The starting design was an antibody Fv set against helices and adjoining loops of AP10, a non-specific lipid-transfer protein from sunflower (Helianthus annuus). Every structure here was predicted, and every verdict on binding was computed from the modelled interface, not measured.

Target sequence: ITCNDVTGNLTPCLPYLRSGGKPTPACCAGAKKLLGATRTQADRRTACKCAKTAAPQLKVRPDMASSLPGKCGISTSIPINPNVNCNTIP

Starting design: VH: QVQLVQSGAEVKKPGSSVKVSCKASGYTFGIHYIHWVRQAPGQGLEWMGIIFPIYSKTYYNQRFKGRVTITADESTSTAYMELSSLRSEDTAVYYCARDENSLMTILYWGQGTLVTVSS VL: DIVMTQTPLSLSVTPGQPASISCRSSQSLLHSGIGNFLHWYLQKPGQSPQLLIYKASNRLSGVPDRFSGSGSGTDFTLKISRVEAEDVGVYYCMQDLFLPVTFGQGTKLEIK

Structure prediction before any mutation:
Amino acid sequence: ITCNDVTGNLTPCLPYLRSGGKPTPACCAGAKKLLGATRTQADRRTACKCAKTAAPQLKVRPDMASSLPGKCGISTSIPINPNVNCNTIP
Amino acid sequence: QVQLVQSGAEVKKPGSSVKVSCKASGYTFGIHYIHWVRQAPGQGLEWMGIIFPIYSKTYYNQRFKGRVTITADESTSTAYMELSSLRSEDTAVYYCARDENSLMTILYWGQGTLVTVSS
Amino acid sequence: DIVMTQTPLSLSVTPGQPASISCRSSQSLLHSGIGNFLHWYLQKPGQSPQLLIYKASNRLSGVPDRFSGSGSGTDFTLKISRVEAEDVGVYYCMQDLFLPVTFGQGTKLEIK
Repeated sequence: ITCNDVTGNLTPCLPYLRSGGKPTPACCAGAKKLLGATRTQADRRTACKCAKTAAPQLKVRPDMASSLPGKCGISTSIPINPNVNCNTIP
Repeated sequence: QVQLVQSGAEVKKPGSSVKVSCKASGYTFGIHYIHWVRQAPGQGLEWMGIIFPIYSKTYYNQRFKGRVTITADESTSTAYMELSSLRSEDTAVYYCARDENSLMTILYWGQGTLVTVSS
Repeated sequence: DIVMTQTPLSLSVTPGQPASISCRSSQSLLHSGIGNFLHWYLQKPGQSPQLLIYKASNRLSGVPDRFSGSGSGTDFTLKISRVEAEDVGVYYCMQDLFLPVTFGQGTKLEIK
């Protein structure tokens, strides 16, 4: 998996990530697709690192990022917060 | 109603530091980005950096190369900008400004704080 | 950094006449799901900047309808259909799609 894959799947989420409210169905579909595409520990750690690099540059709200899995009904061990150590993700 | 009230004007010597405060009211302080923007006399607007207060997450304009530090105190709903190693070209009006989340851009501005650096 | 270029840098306009300000960005400000992250601010003499137009064409509530914004991608325009004395000040375009936030140089509008 590449950082372009990560950002590409989450592009529909930018409205939610910048302004709040509820993620669109397209946003949640992209998040679910990314989850399905991260099948190894290495993929999940790479996706985590890609997200931590891109989010500040796009002025993503950290609170909206951390809430995204729950609001899309996604159960995941991949933490989305500014303090996560991506090398600890199983 | 959202208000941003900044500390008063300051006169500083070269080589010193200044810390400008921005007290916010009328909204939930921790979940809105606060920007700092300056304007030298007769010049345009120059963005300095941003903070998301609840996580203390910052991003700085590289032009300032570590001379700027932006902080926030949730207990007082106050953001701060500290600029160190002051030079005469740092003479400017310093603004804090807040995003409106629904517009995805800056809507509210403080009144500005004049910082004069004179040798 | 995204460079924002405004033209002209100065305008002198007879009251009641139109005015037009151009802003060009060094890269696209368009997000396919949101629109253009290009905004117009007015700074009246002695005042803080105030938002006029957000996301290229959306007039903020309370801004007179003689102000309009247009454009997409890298080329944007602010128009004032009939300039009034209260419109004097410096107009800035600004992008915040990517940090760092960048402003145009400003366009000073004067009444002649």

With each chain numbered sequentially, heavy Tyr33 lay against target Lys59, Val60 and Arg61, while CDR-H2 covered target Pro62, Asp63 and Pro82. CDR-L1 and heavy Met104 met the target helix running from Thr11 to Ser19. Heavy Asp99 formed a salt bridge with target Lys59, and light Asp96 paired with both that lysine and target Arg18. Each trial mutated the best design so far, called the incumbent, and was judged against it.

In trial 1, the heavy p.Lys57Ile variant was predicted to bind about as strongly as the incumbent. Isoleucine kept the lysine's contact with target Pro82 and also reached Pro62, but heavy Tyr33 lost touch with target Arg61. Gain and loss may have cancelled, and the mutation was not kept.

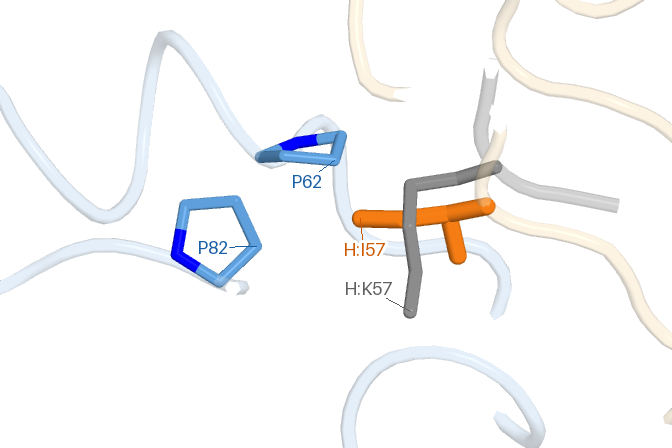
Heavy p.Lys57Ile is shown beside target Pro62 and Pro82, with the old side chain gray, the new one orange and target residues blue. Only one of the repeated predictions is pictured each time, with dashes for its possible hydrogen bonds; some don't hold up in repeat predictions, and the text doesn't count them.

In trial 2, the form carrying heavy p.Lys57Asp and p.Asn101Asp was modelled as gripping the target far less tightly. The original residues had rested on target Pro82 and Arg61, respectively. An aspartate near arginine might look attractive, but the variant had no reliable placement, and neither mutation could be blamed alone.

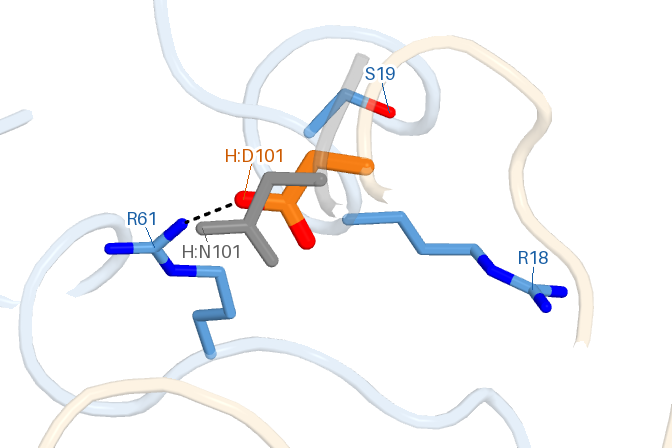
Heavy p.Asn101Asp is shown with target Arg18, Ser19 and Arg61.

Heavy p.Phe52Asn, in trial 3, seemed to hurt predicted binding severely. The phenylalanine ring had lain across target Arg61, Pro62 and Asp63. The small, polar asparagine probably could not replace that broad surface, and no dependable arrangement of the complex emerged.

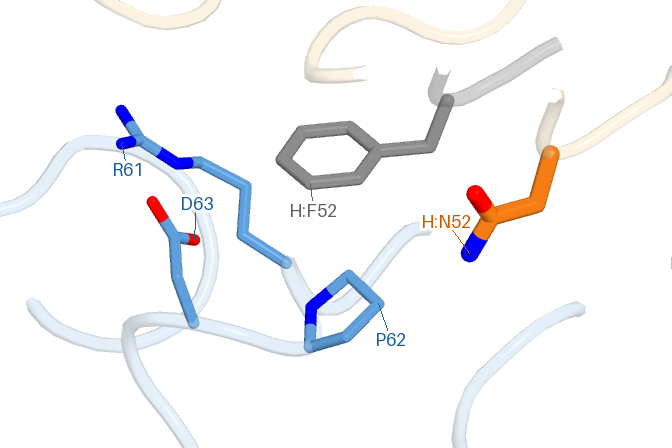
Heavy p.Phe52Asn is shown with target Arg61, Pro62 and Asp63.

With heavy p.Met104Tyr in trial 4, the computed complex held together about as before. Tyrosine covered target Pro15, Arg18 and Ser19 as methionine had, while a hydrogen bond to Ser19 replaced the backbone hydrogen bond to Arg18. The exchange appeared roughly even, and methionine stayed.

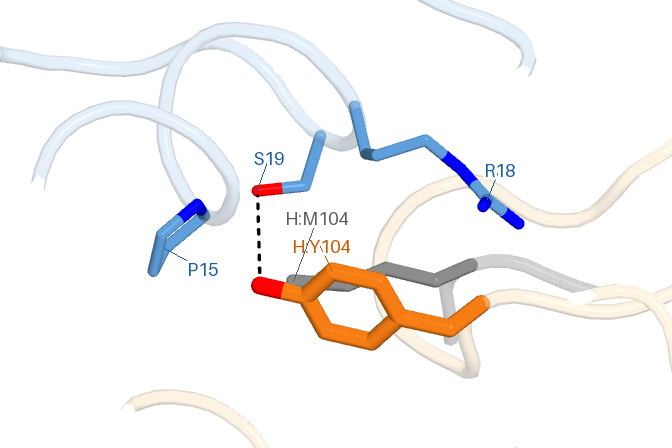
Heavy p.Met104Tyr is shown with target Pro15, Arg18 and Ser19.

The variant in trial 5, light p.His31Phe with light p.Leu99Glu, was expected to bind much more weakly than the incumbent. The histidine had hydrogen-bonded to the backbone of target Thr11, which a phenylalanine side chain cannot do. The leucine had leaned on target Lys59 and shared a backbone hydrogen bond with target Gln57. The variant's position was uncertain, and either mutation could have been responsible.

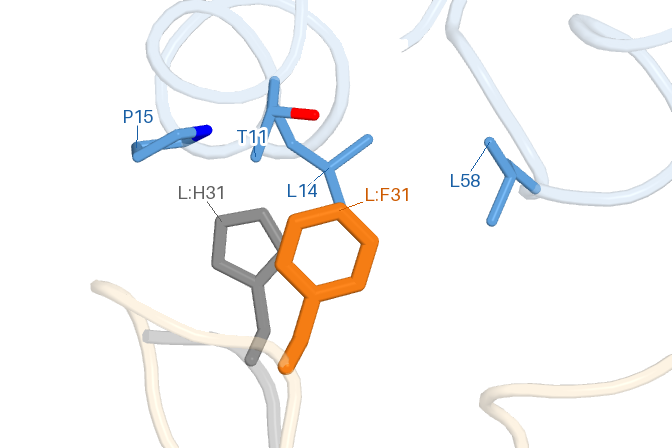
Light p.His31Phe is overlaid on the incumbent's pose near target Thr11, Leu14, Pro15 and Leu58.

Trial 6 assessed light p.Asp96Asn, and the variant was predicted to bind far less strongly. Aspartate had formed salt bridges with target Arg18 and Lys59. Asparagine is similar in size but neutral, so the missing charge was the likely cause, although the new contacts could not be established.

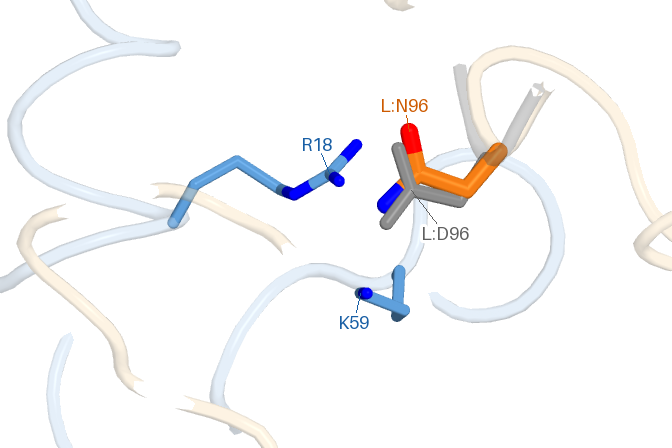
Light p.Asp96Asn is overlaid on the incumbent's pose near target Arg18 and Lys59.

The light p.Ile34Phe form, in trial 7, had a much looser computed grip. Isoleucine had nestled against target Leu14 and Pro15, whereas the variant found no convincing seat. Since both side chains are hydrophobic, the larger ring may simply have fitted poorly against the helix.

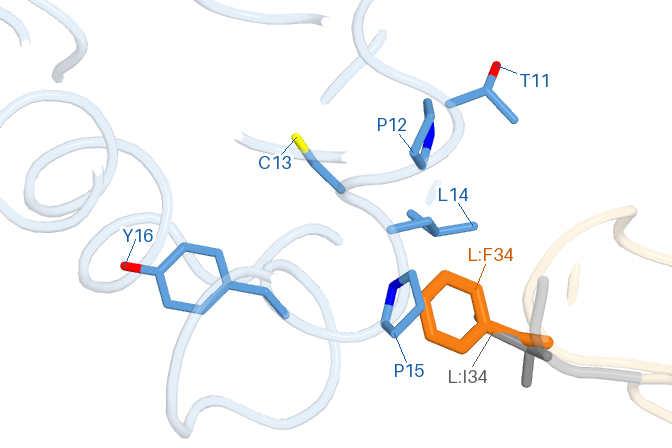
Light p.Ile34Phe is overlaid on the incumbent's pose along target Thr11 to Tyr16.

In trial 8, heavy p.Tyr33Asn and p.Tyr55Leu together seemed to damage predicted binding greatly. Heavy Tyr33 had supplied both packing and a hydrogen bond to the backbone of target Val60, and heavy Tyr55 had covered target Pro62, Asp63 and Pro82. Loss of aromatic surface was a plausible cause, but there was no trustworthy structure, and the effects could not be separated.

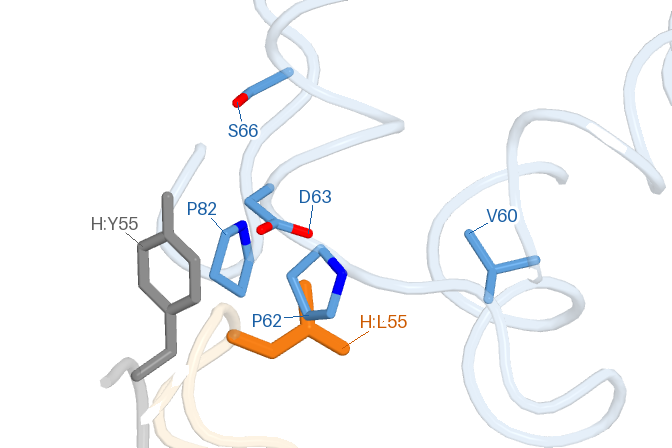
Heavy p.Tyr55Leu is overlaid on the incumbent's pose near target Val60, Pro62, Asp63, Ser66 and Pro82.

Owing to heavy p.Phe52Tyr in trial 9, the modelled complex strengthened. Tyrosine preserved the ring's contacts with target Arg61, Pro62 and Asp63 and added hydrogen bonds to Arg61 and Asp63. Its hydroxyl apparently suited the charged residues flanking the proline. Elsewhere, target Lys59 gained packing from heavy Asp99 and a backbone hydrogen bond from heavy Met104, which lost contact with target Pro15. This variant became the incumbent.

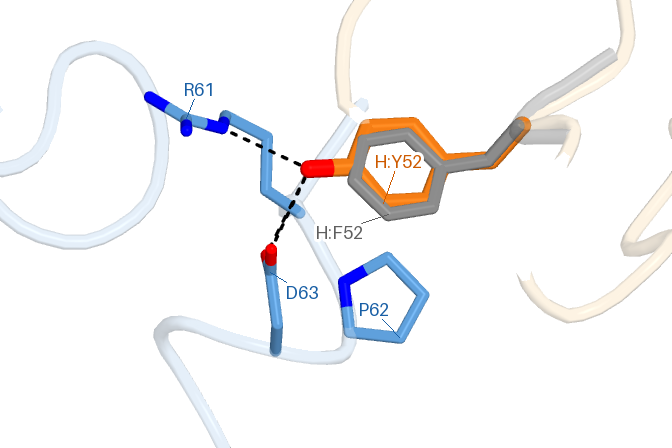
Heavy p.Phe52Tyr is shown with target Arg61, Pro62 and Asp63.

Trial 10 combined heavy p.Ile50Glu with light p.Leu99Phe, and far weaker binding was expected. The isoleucine had touched target Lys59, and the leucine target Gln57. Offering the lysine another acid did not make this pair favorable, but without a credible bound arrangement the cause remained open.

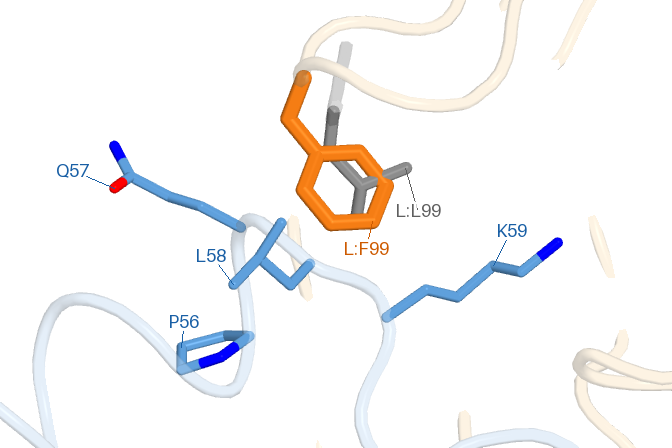
Light p.Leu99Phe is overlaid on the incumbent's pose along target Pro56 to Lys59.

When heavy p.Ile50Ala was assessed in trial 11, the variant was predicted to bind less strongly than the incumbent. Unlike isoleucine, alanine made no lasting contact with target Lys59. That lysine also lost its recently gained contacts with heavy Asp99 and Met104, while light Leu99 packed against it instead of target Gln57. Isoleucine's bulk probably helped hold the lysine in place.

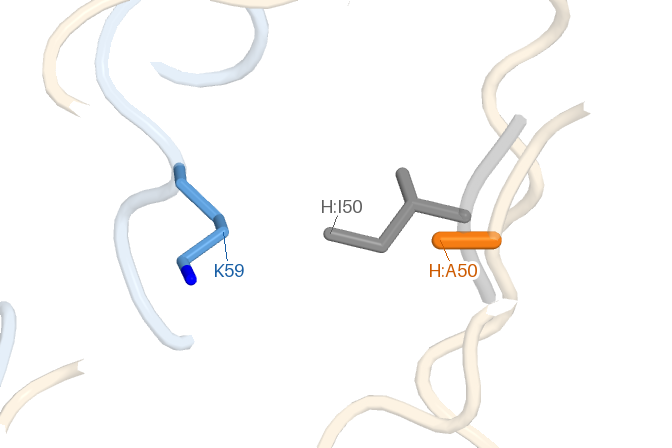
Heavy p.Ile50Ala is shown with target Lys59.

In trial 12, the heavy p.Tyr52Trp form was computed to hold the target far less tightly. It could not be placed with confidence. Tryptophan is bulkier than tyrosine and lacks the hydroxyl suited to target Arg61 and Asp63. Taken with the asparagine and phenylalanine results, this suggested a site fitted to a single aromatic ring.

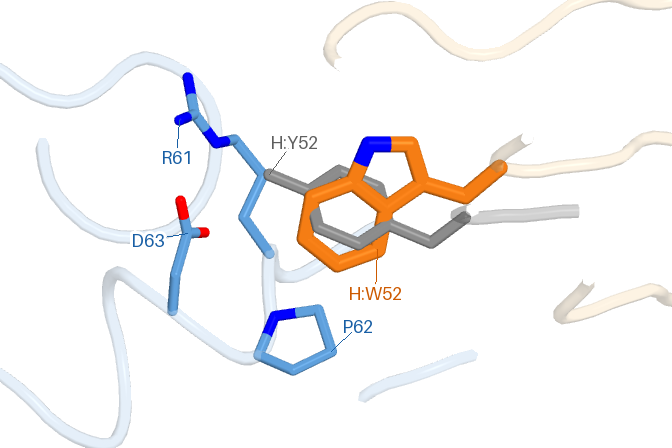
Heavy p.Tyr52Trp is shown with target Arg61, Pro62 and Asp63.

Light p.Ser32Asp and p.Phe98Leu, paired in trial 13, seemed to help predicted binding. Light position 32 made no persistent target contact before or after, and leucine met target Leu58 as phenylalanine had. Heavy Lys57 gained a hydrogen bond to target Asn83, and heavy Met104 regained target Pro15, while the contacts added to target Lys59 in trial 9 disappeared. These shifts did not clearly explain the gain, and neither mutation could be credited alone. Both were carried forward.

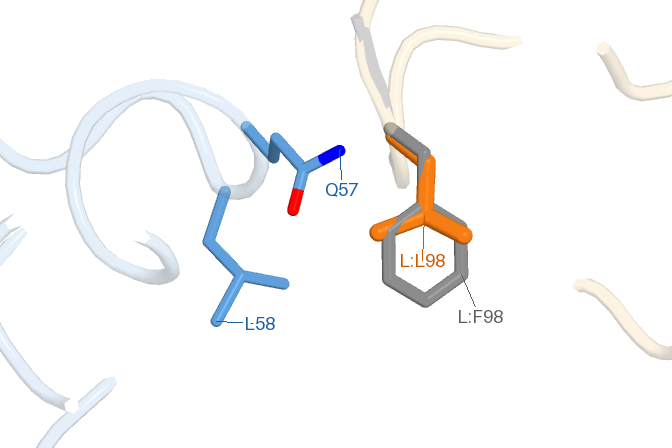
Light p.Phe98Leu is shown with target Gln57 and Leu58.

Owing to heavy p.Thr105Phe in trial 14, the modelled complex weakened sharply. Threonine had only grazed target Lys59. A large ring may have crowded the lysine and its acidic partners, though the variant's geometry was too uncertain to show this.

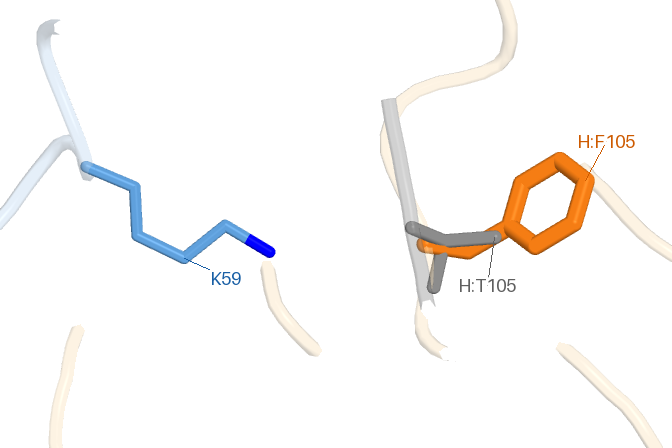
Heavy p.Thr105Phe is shown with target Lys59.

The heavy p.Ile54Lys variant of trial 15 was expected to show stronger binding than the incumbent. Isoleucine had made no stable contact, whereas lysine formed a salt bridge with target Asp63. Heavy Tyr55 switched from packing against that aspartate to hydrogen-bonding with it, and heavy Tyr52 lost its hydrogen bond to target Arg61. The new charge pairing presumably outweighed the loss, and the mutation was kept.

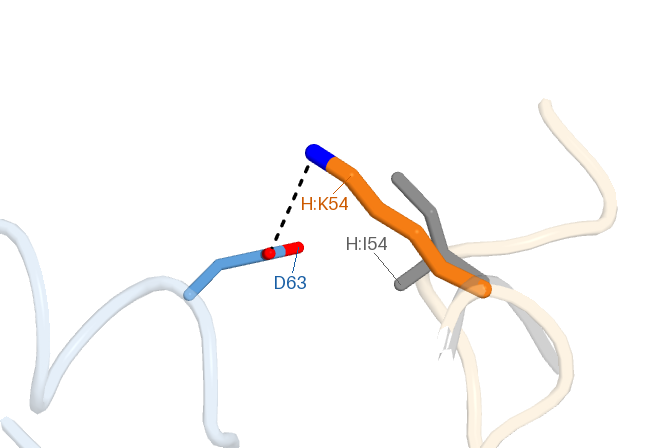
Heavy p.Ile54Lys is shown with target Asp63.

The best design overall carried heavy p.Phe52Tyr and p.Ile54Lys with light p.Ser32Asp and p.Phe98Leu. Its interface was modelled with confidence, and its predicted binding was far better than that of the starting design.

Final design: VH: QVQLVQSGAEVKKPGSSVKVSCKASGYTFGIHYIHWVRQAPGQGLEWMGIIYPKYSKTYYNQRFKGRVTITADESTSTAYMELSSLRSEDTAVYYCARDENSLMTILYWGQGTLVTVSS VL: DIVMTQTPLSLSVTPGQPASISCRSSQSLLHDGIGNFLHWYLQKPGQSPQLLIYKASNRLSGVPDRFSGSGSGTDFTLKISRVEAEDVGVYYCMQDLLLPVTFGQGTKLEIK

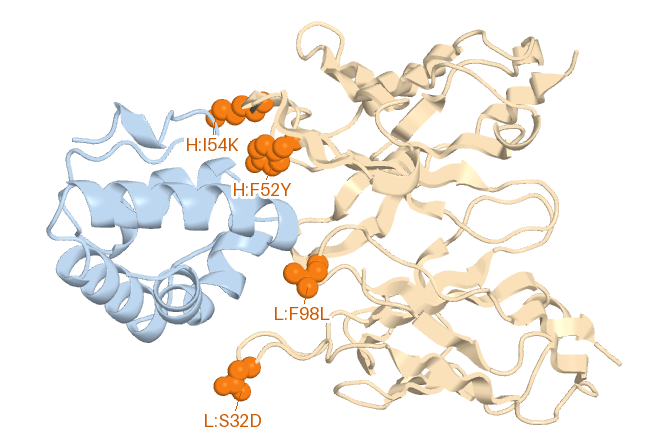
The whole final complex is shown with the target pale blue, the binder pale orange and the side chains that differ from the start as orange spheres.

Against this target, the predictions favored complementary charges surrounded by well-fitted packing. Acids at light 96 and heavy 99 served the basic patch of target Arg18 and Lys59, while lysine at heavy 54 and tyrosine at heavy 52 suited the region around target Asp63. Isoleucine was preferred at heavy 50 and light 34. The favored design also retained tyrosines at heavy 33 and 55, asparagine at heavy 101, histidine at light 31 and leucine at light 99, though these were tested only in pairs, as were its aspartate at light 32 and leucine at light 98. Heavy 57 tolerated isoleucine and heavy 104 tolerated tyrosine, without benefit. The predictions argued against neutralizing light Asp96, shortening heavy Ile50, replacing the single ring at heavy 52 with something much smaller or larger, and putting a bulky ring at light 34 or heavy 105.